Lessons from mutating a nanobody against an SRPBCC family protein

The target is an SRPBCC family protein from Actinomycetes: MVYKLSDSVTIDGDVSSVWKTMTDVAAWATWDPHFTSCGFDGAFEVGGGGWTVNRITPGRPSHFKIVKIEEERSFTTRSPMPFGHMLIINEYRPAGDGKVTVSRTSEIYGGFAPIFPLFAKRYRTDVQFTFAALEKEAQRRAALPEVTR

The starting nanobody, numbered sequentially along its chain, is: QVQLQESGGGLVQPGGSLRLSCAASGFTSSNTVMGWFRQAPGKEREFVAASLSRYGRPNYADSVKGRFTISTDNAKNTVYLQMNSLNSGDTAVYYCAAYFYLPGDALSFSDDMYWGQGTQVTVSS

Co-folded model of the target and the binder:
């Protein structure tokens, strides 16, 4: 059983800044107010694992693994779900005029799939909130002086 | 601390009815999905029914649609499962479950479910 949904927005920024912001997992808590801390074990690569601590449940990490990477274009995470798993497919495509289309496809597999539709509207709203926060942080990073050494 | 307590299980004949109750404490969010799962001996725990805690549309497993009805009393933080037309395939331990939607789960998602201790439902002639 599977439930799928997809969300996107076009934001001001470039793919490189968005990619660096999203693949810097340890810094997620500095720009996404949903988290108190985040981290990633080792290099950002397929098979690598990360974790987040949500502000609502302090001290309780959630874990994910990277299952696919297309450099500066896409990465996919896999997270456990009750009686299954969830894939989150993140995509970043140039949209011209200094803009990037940011997309997230969420695929819920297994016994939790029938439950996910009950809060899908709230989930999609939170995804758009995260996209707006990502835009601000990616723009902040792009405006920083570049150190070319 | 979230706590869930089931009651209302028992022995019933085929075609009979039971009503399960689950009292919840330790949460205040309207973003809670509450529901019922069941586990027969030697089988995995399976989804039965769920509802968003406030005026949400319920969702049911195909095997129970039309026979089971989930409902809530938000003033008492209680979810009910009315089980009608019971058959031997419904024999299981029934667990109340709660899932708290966490804003921000869109970056990473956890399998955070809270479980009651279960109540036995036995359908036998």
């Amino acid at each position: 059983m599977v439930y799928k949904l997809s969300d996107s927005v076009t934001i001001d920024g470039d793919v490189s800044s968005v990619w660096k912001t999203m693949t810097d997992v340890a810094a997620w808590a500095t720009w996404d107010p949903h988290f108190t801390s985040c981290g990633f074990d080792g290099a950002f690569e397929v098979g690598g694992g990360g974790w987040t601590v949500n502000r609502i449940t302090p001290g309780r990490p959630s874990h994910f693994k990277i299952v696919k990477i297309e450099e500066e274009r896409s990465f996919t995470t896999r997270s456990p779900m009750p009686f299954g798993h969830m894939l989150i497919i993140n995509e970043y495509r140039p949209a011209g005029d200094g803009k990037v289309t940011v997309s997230r496809t969420s695929e819920i597999y297994g016994g939790f799939a029938p439950i996910f539709p009950l809060f899908a509207k709230r989930y999609r709203t939170d995804v758009q909130f995260t996209f707006a926060a990502l835009e601000k942080e990616a723009q902040r990073r792009a405006a920083l002086p570049e150190v070319t050494r | 601390q979230v706590q869930l307590q089931e009651s209302g299980g028992g022995l019933v004949q085929p075609g009979g009815s039971l009503r399960l109750s689950c009292a919840a404490s330790g949460f205040t969010s309207s973003n809670t999905v509450m529901g019922w799962f069941r586990q027969a001996p030697g089988k995995e725990r399976e989804f039965v029914a769920a509802s968003l805690s406030r005026y949400g549309r319920p969702n049911y497993a195909d095997s129970v649609k039309g026979r089971f009805t989930i409902s809530t009393d938000n003033a008492k933080n209680t979810v009910y499962l009315q089980m009608n037309s019971l058959n031997s395939g419904d024999t299981a331990v029934y667990y109340c479950a709660a899932y708290f939607y966490l804003p921000g789960d869109a970056l990473s998602f956890s399998d955070d479910m809270y479980w009651g201790q279960g109540t036995q439902v036995t359908v036998s002639s």

All structures and effects on binding here are computed predictions, not measurements.

1. The first mutant is Y101L+D111N, in the binder's CDR3 loop. Tyr101 lies against the target's helical Phe119, Arg122, Tyr123 and Asp126, hydrogen-bonding to the last, while Asp111 meets target Pro80, Met81 and Pro82. Basically, the pair pushes predicted binding downward. No reliable pose emerges, so the cost cannot be assigned to either mutation, and the starting design stays.

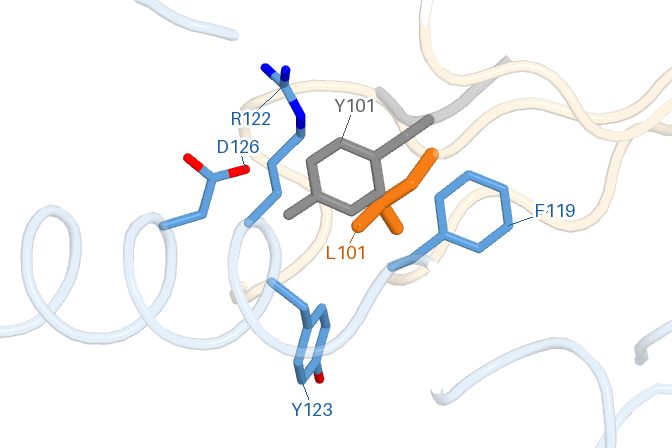
Y101L beside target Phe119, Arg122, Tyr123 and Asp126, with the old side chain gray, the new one orange and the target's residues blue. These views use one predicted model apiece and draw its polar contacts as dashes; a bond that most other predictions lack is treated as absent in the text.

2. Y99P+G104S+L107R also changes CDR3. Tyr99 touches target Phe112 and Phe119, Gly104 grazes His34, Phe35 and Asp126, and Leu107 sits among Met22, Trp28, Asp32, Phe35 and Thr130. The model says this mutant greatly weakens the interface, and cannot place it confidently. Proline restricts the backbone and arginine brings charge into largely nonpolar surroundings; either could be responsible.

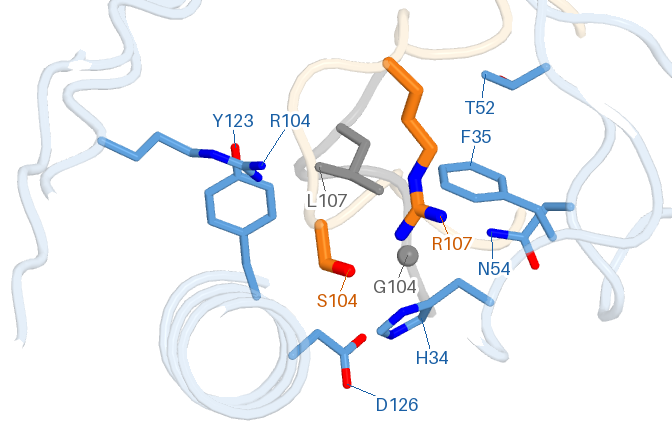
L107R and G104S near target His34, Phe35, Arg104 and Asp126.

3. N31Y+N59W+P103N spans all three loops. Asn31 in CDR1 hydrogen-bonds to target Arg122, and Asn59 in CDR2 to the backbone of Pro114. Pro103 in CDR3 touches target His34 and Ile56, its backbone bonding to Asn54. With these mutations introduced, predicted affinity falls and the pose is uncertain. Bulky rings may fit poorly where small amides made hydrogen bonds, or the loop may miss proline's stiffness.

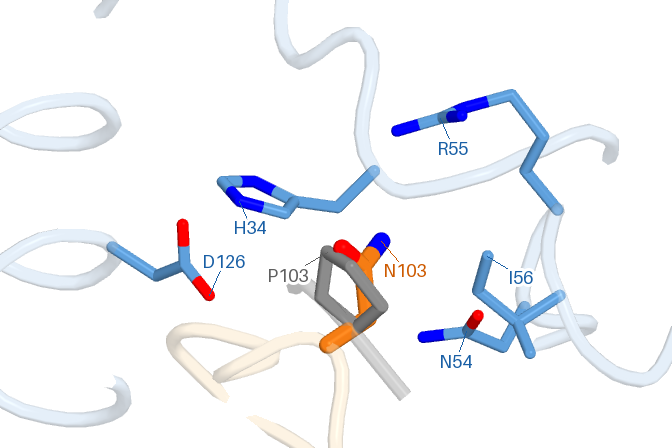
P103N near target His34, Asn54 and Ile56.

4. A50F+L52W+G104V enlarges residues that make only glancing contact: Ala50 and Leu52 in CDR2 with target Ile115, Leu118 and Arg122, and Gly104 with His34, Phe35 and Asp126. For this mutant, the model expects binding to fall. It finds no dependable pose. Crowding is a plausible cause, since a light contact need not mean there is room to spare.

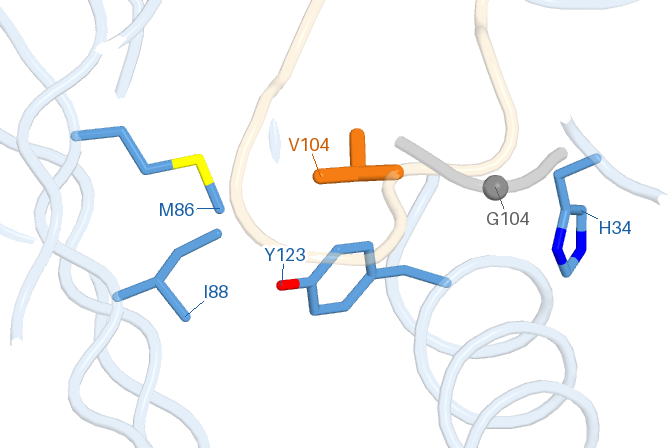
G104V with target His34, Met86, Ile88 and Tyr123.

5. D112N neutralizes a CDR3 aspartate that forms a salt bridge with Arg60, in a target loop. The complex is predicted to be tighter than with the starting design, and D112N is carried forward. Asn112 only brushes target Thr57 and Arg60. Binder Ser108 settles against target Thr52, while binder Phe109 leaves Phe116 and Phe119. These contacts do not readily explain the gain, but the salt bridge appears dispensable.

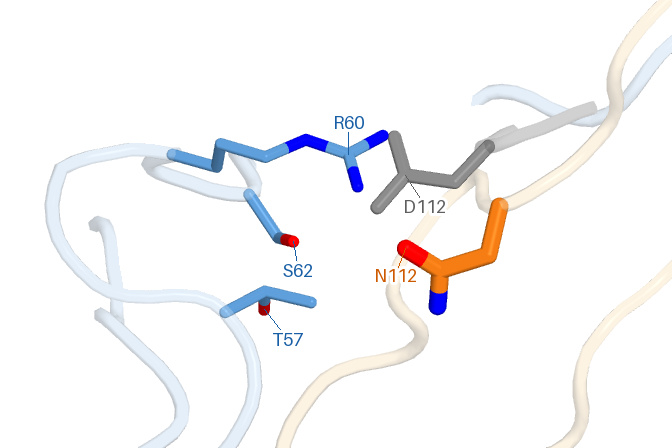
D112N beside target Thr57, Arg60 and Ser62.

6. D111N makes the same substitution next door, where Asp111 now rests against target Pro82. Basically, it pushes modelled binding downward. Asn111 makes hydrogen bonds involving target Arg60, Pro61 and Ser62, but binder Ala106 loses its backbone bond to Arg104 and its contact with Val127, and binder Leu107 leaves Phe35. The new bonds may come at the price of a less favorable loop position.

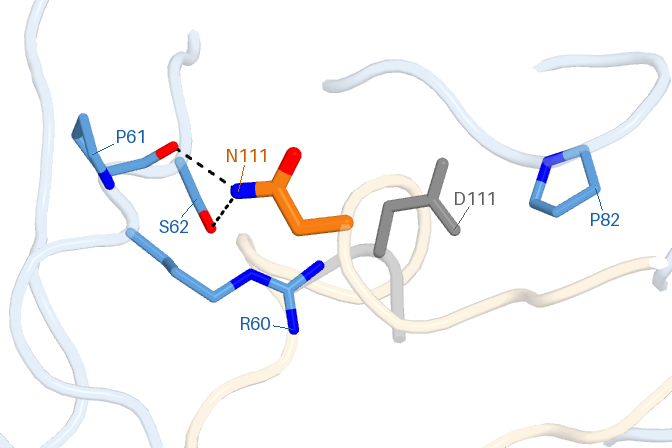
D111N among target Arg60, Pro61, Ser62 and Pro82.

7. S108G+F109N+M113E alters the later part of CDR3. Ser108 hydrogen-bonds to target Thr52 and touches Phe64, Phe109 lies against Met81, Met86 and Phe112, and Met113 meets Pro82 and Phe112. The model says these mutations weaken the interface. The pose shifts: Gly108 skims target Pro80 and Met81, Asn109 bonds to Ser62, and Glu113 keeps only Pro82. Taking a hydrophobic ring away from the target's methionines is a plausible cost, though it is not tested alone.

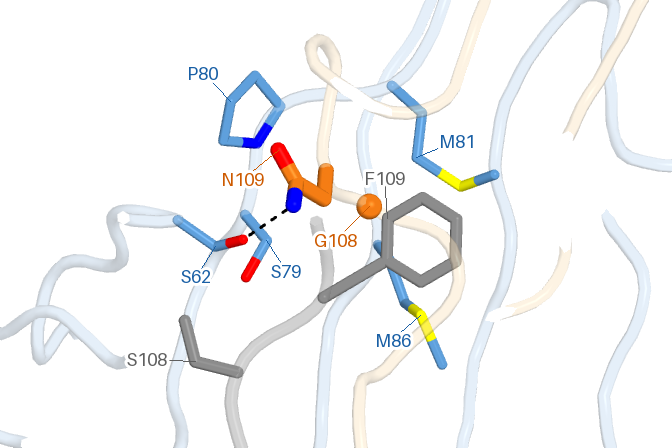
F109N and S108G near target Ser62, Pro80, Met81 and Met86, with the old binder laid onto the new pose.

8. S108G+D111N combines two mutations already seen, replacing the serine at target Thr52 and Phe64 and the aspartate at Pro82. With both introduced, computed affinity falls. Gly108 just reaches target Ser62, Asn111 again bonds to Arg60 and Ser62, and binder Ala106 again loses Arg104 and Val127. The resemblance to mutant 6 suggests that D111N could account for the decline.

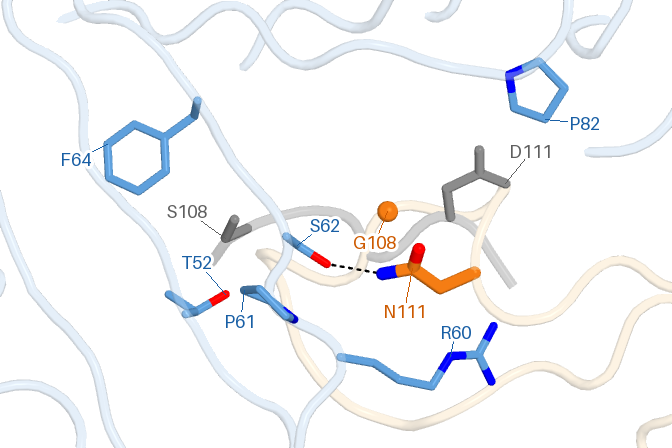
D111N and S108G with target Thr52, Arg60, Ser62, Phe64 and Pro82.

9. Y101V replaces the tyrosine that spans target Phe119, Arg122, Tyr123 and Asp126. For Y101V, the model expects binding to fall sharply. Valine keeps Phe119 and Arg122 but loses Tyr123 and Asp126, hydrogen bond included. Shorter reach may contribute, but valine also branches right beside the backbone and may constrain the loop, so the lost contacts need not be the cause.

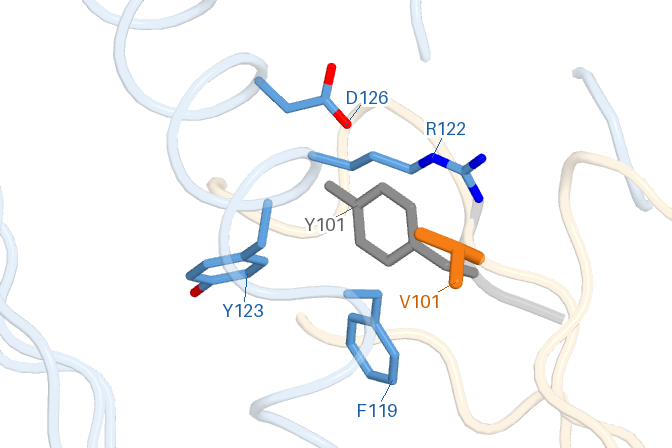
Y101V against target Phe119, Arg122, Tyr123 and Asp126.

10. A97L+S108G pairs a mutation at the base of CDR3, where Ala97 has no consistent target contact, with removal of the serine at target Thr52 and Phe64. The complex is predicted to be tighter than with the best design so far, and both mutations join D112N. Leu97 reaches target Ile115, while Gly108 only grazes Ser62. Binder Asn31 and Ala106 lose their hydrogen bonds to target Arg122 and Arg104. Added hydrophobic contact is an attractive explanation, although glycine's flexibility may also help.

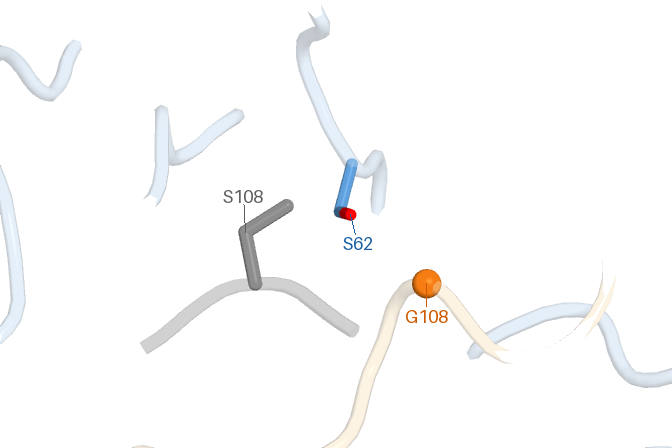
S108G near target Ser62, with the old binder laid onto the new pose.

11. Next comes Y99Q+P103L+G104T. Tyr99 touches target Phe112 and Phe119, Pro103 meets Ile56 and bonds through its backbone to Asn54, and Gly104 lies lightly against His34 and Asp126. Basically, the trio pushes expected binding downward. Gln99 retains both phenylalanines, Leu103 touches Asn54 without the bond, and Thr104 reaches Tyr123 and Asp126. Binder Tyr101 and Ala106 both lose target Tyr123, so replacing the proline and glycine may reshape the loop unfavorably.

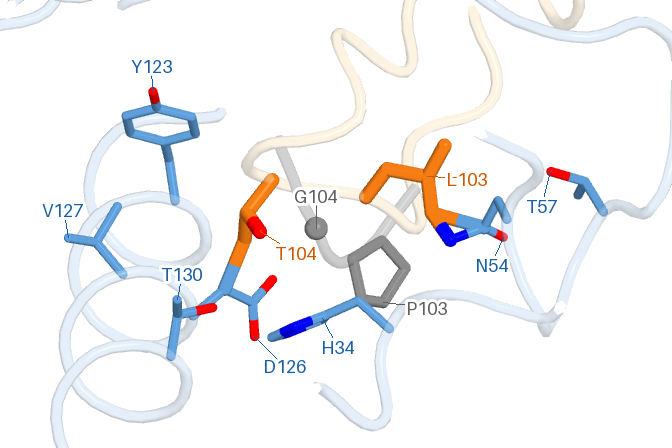
P103L and G104T near target His34, Asn54, Tyr123 and Asp126.

12. Y101L+L102R+P103R changes consecutive CDR3 residues. Tyr101 spans the target helix from Phe119 to Asp126, Leu102 touches Asn54, Ile56 and Thr57, and Pro103 meets Asn54 and Ile56. The model says this mutant severely weakens the interface. Leu101 keeps Phe119 and Arg122, Arg102 touches Asn54 and bonds to Ser62, and Arg103 meets His34 and Asp126. Neither arginine forms a salt bridge, so their charges may be poorly compensated.

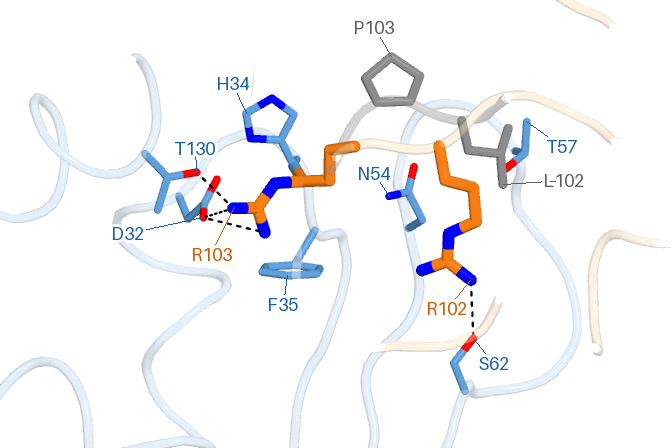
P103R and L102R near target His34, Asn54, Thr57 and Ser62.

13. Y101M+S110L again replaces the tyrosine bonded to target Asp126, together with a CDR3 serine that now only brushes Pro82. With the pair introduced, predicted affinity falls. Met101 retains target Phe119, Arg122 and Tyr123, Leu110 gains Met81, and the backbone of binder Gly104 takes up a bond to Asp126. The contacts offer no clear explanation, and either mutation could be responsible.

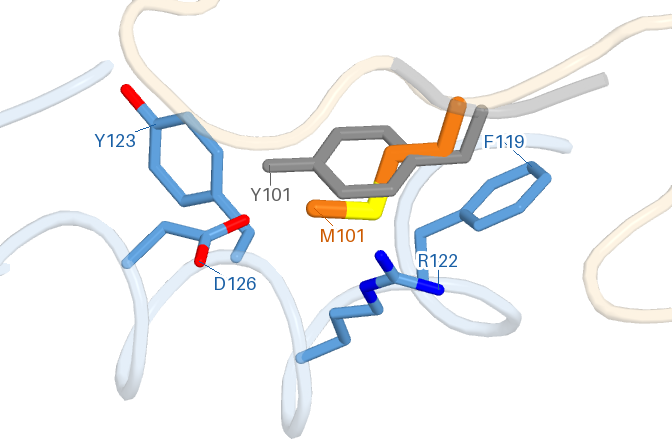
Y101M against target Phe119, Arg122, Tyr123 and Asp126.

14. L97I+F109L exchanges hydrophobic side chains for others. Leu97 touches target Ile115, and Phe109 contacts Met81, Pro82, Phe112, Phe116 and Phe119. For this mutant, the model expects binding to hold about level, so it is not adopted. Ile97 has less contact with Ile115, Leu109 meets Met81, Met86 and Phe116, and binder Asn31 regains its bond to target Arg122. Position 109 may need nonpolar bulk more than an aromatic ring.

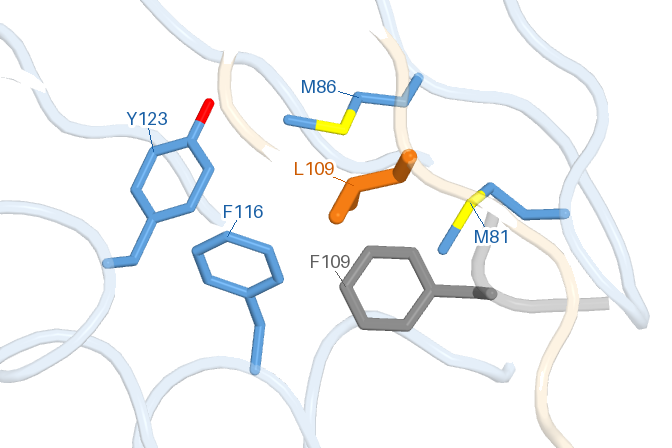
F109L among target Met81, Met86, Phe116 and Tyr123, with the old binder laid onto the new pose.

15. D105S+S110D+M113E redistributes charge along CDR3. Asp105 grazes target Phe35, Ser110 grazes Pro82, and Met113 touches Pro82 and Phe112. The complex is predicted to be tighter than with the best design so far, and all three mutations are kept. Ser105 hydrogen-bonds to target Asp32 and touches Phe35 and Thr130. Asp110 bonds to the strand residues Ser62 and His63 and touches Pro80, while Glu113 retains Pro82. Serine can donate a hydrogen bond to Asp32 where aspartate would be repelled, and Asp110 may anchor the loop, but no single mutation can take the credit.

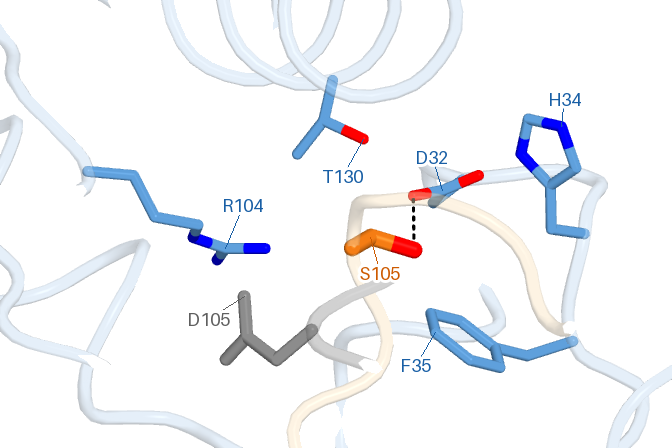
D105S near target Asp32, Phe35 and Thr130, with the old binder laid onto the new pose.

16. N31T+Y99D+E113M restores methionine at 113 and changes two other sites. Asn31 now touches target Ile56, Tyr99 lies against Phe112, Ile115 and Phe119, and Glu113 meets Pro82. Basically, these mutations push predicted binding steeply downward, leaving no trustworthy pose. Methionine served in earlier designs, so suspicion falls mainly on Asp99, a charge facing a hydrophobic patch.

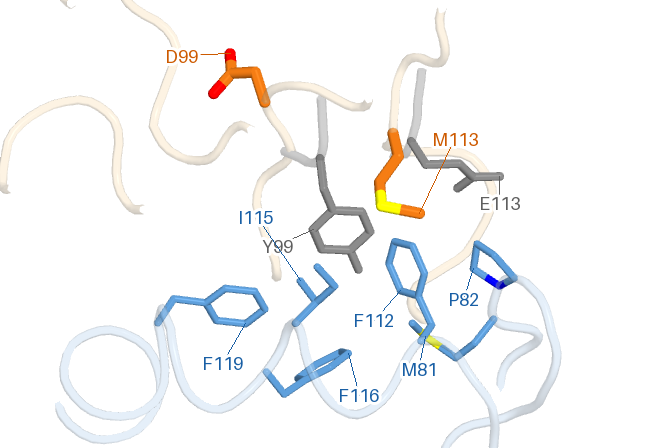
Y99D and E113M near target Pro82, Phe112, Ile115 and Phe119, with the mutant laid onto the earlier design's pose.

17. Y101L now appears alone, replacing the tyrosine that still touches target Phe119, Arg122 and Tyr123 and bonds to Asp126. The model says it leaves the interface about as strong, and the tyrosine stays. Leu101 keeps only Phe119, so the Asp126 bond appears unnecessary here. Contacts cannot explain why valine fared so much worse; its branching or the different surrounding sequence may matter.

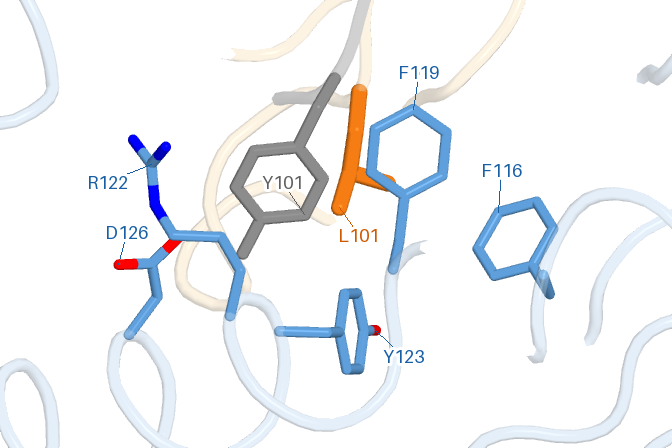
Y101L with target Phe116, Phe119, Arg122, Tyr123 and Asp126.

The best design overall is mutant 15, carrying A97L+D105S+S108G+S110D+D112N+M113E. It is predicted to bind far better than the start, with a confidently modelled interface. Its sequence is: QVQLQESGGGLVQPGGSLRLSCAASGFTSSNTVMGWFRQAPGKEREFVAASLSRYGRPNYADSVKGRFTISTDNAKNTVYLQMNSLNSGDTAVYYCLAYFYLPGSALGFDDNEYWGQGTQVTVSS

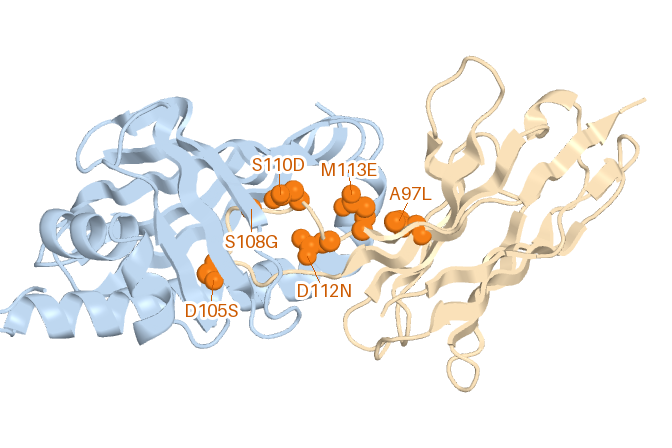
The whole final complex, with the target pale blue, the binder pale orange and the side chains that differ from the start as orange spheres.

The predictions favor a binder that covers the target's Phe83, Phe112, Pro114, Ile115, Leu118 and Phe119 with hydrophobic side chains. Binder Val33, Leu97 and Tyr99 do this alongside framework Phe37, Phe47 and Trp115, although the framework was never varied. At 101, tyrosine or leucine suits target Phe119. Further along CDR3, the favored design sets Leu107 against target Trp28, Phe64, Phe75 and Ile88, and Phe109 against Met81, Met86, Ile88 and Tyr123, with leucine a plausible alternative at 109.

Among polar contacts, the predictions favor Ser105 facing target Asp32 and Asp110 facing Ser62 and His63, which arrived together with Glu113. They also prefer aspartate to asparagine at binder position 111, and the reverse at 112.

The clearest things to avoid, by these predictions, are Val101 and Asn111, each unfavorable alone. Evidence from combined mutations also argues against charge at 99, 102, 103 or 107, a small polar residue at 109, bulky rings in CDR2, and replacing Pro103 or Gly104.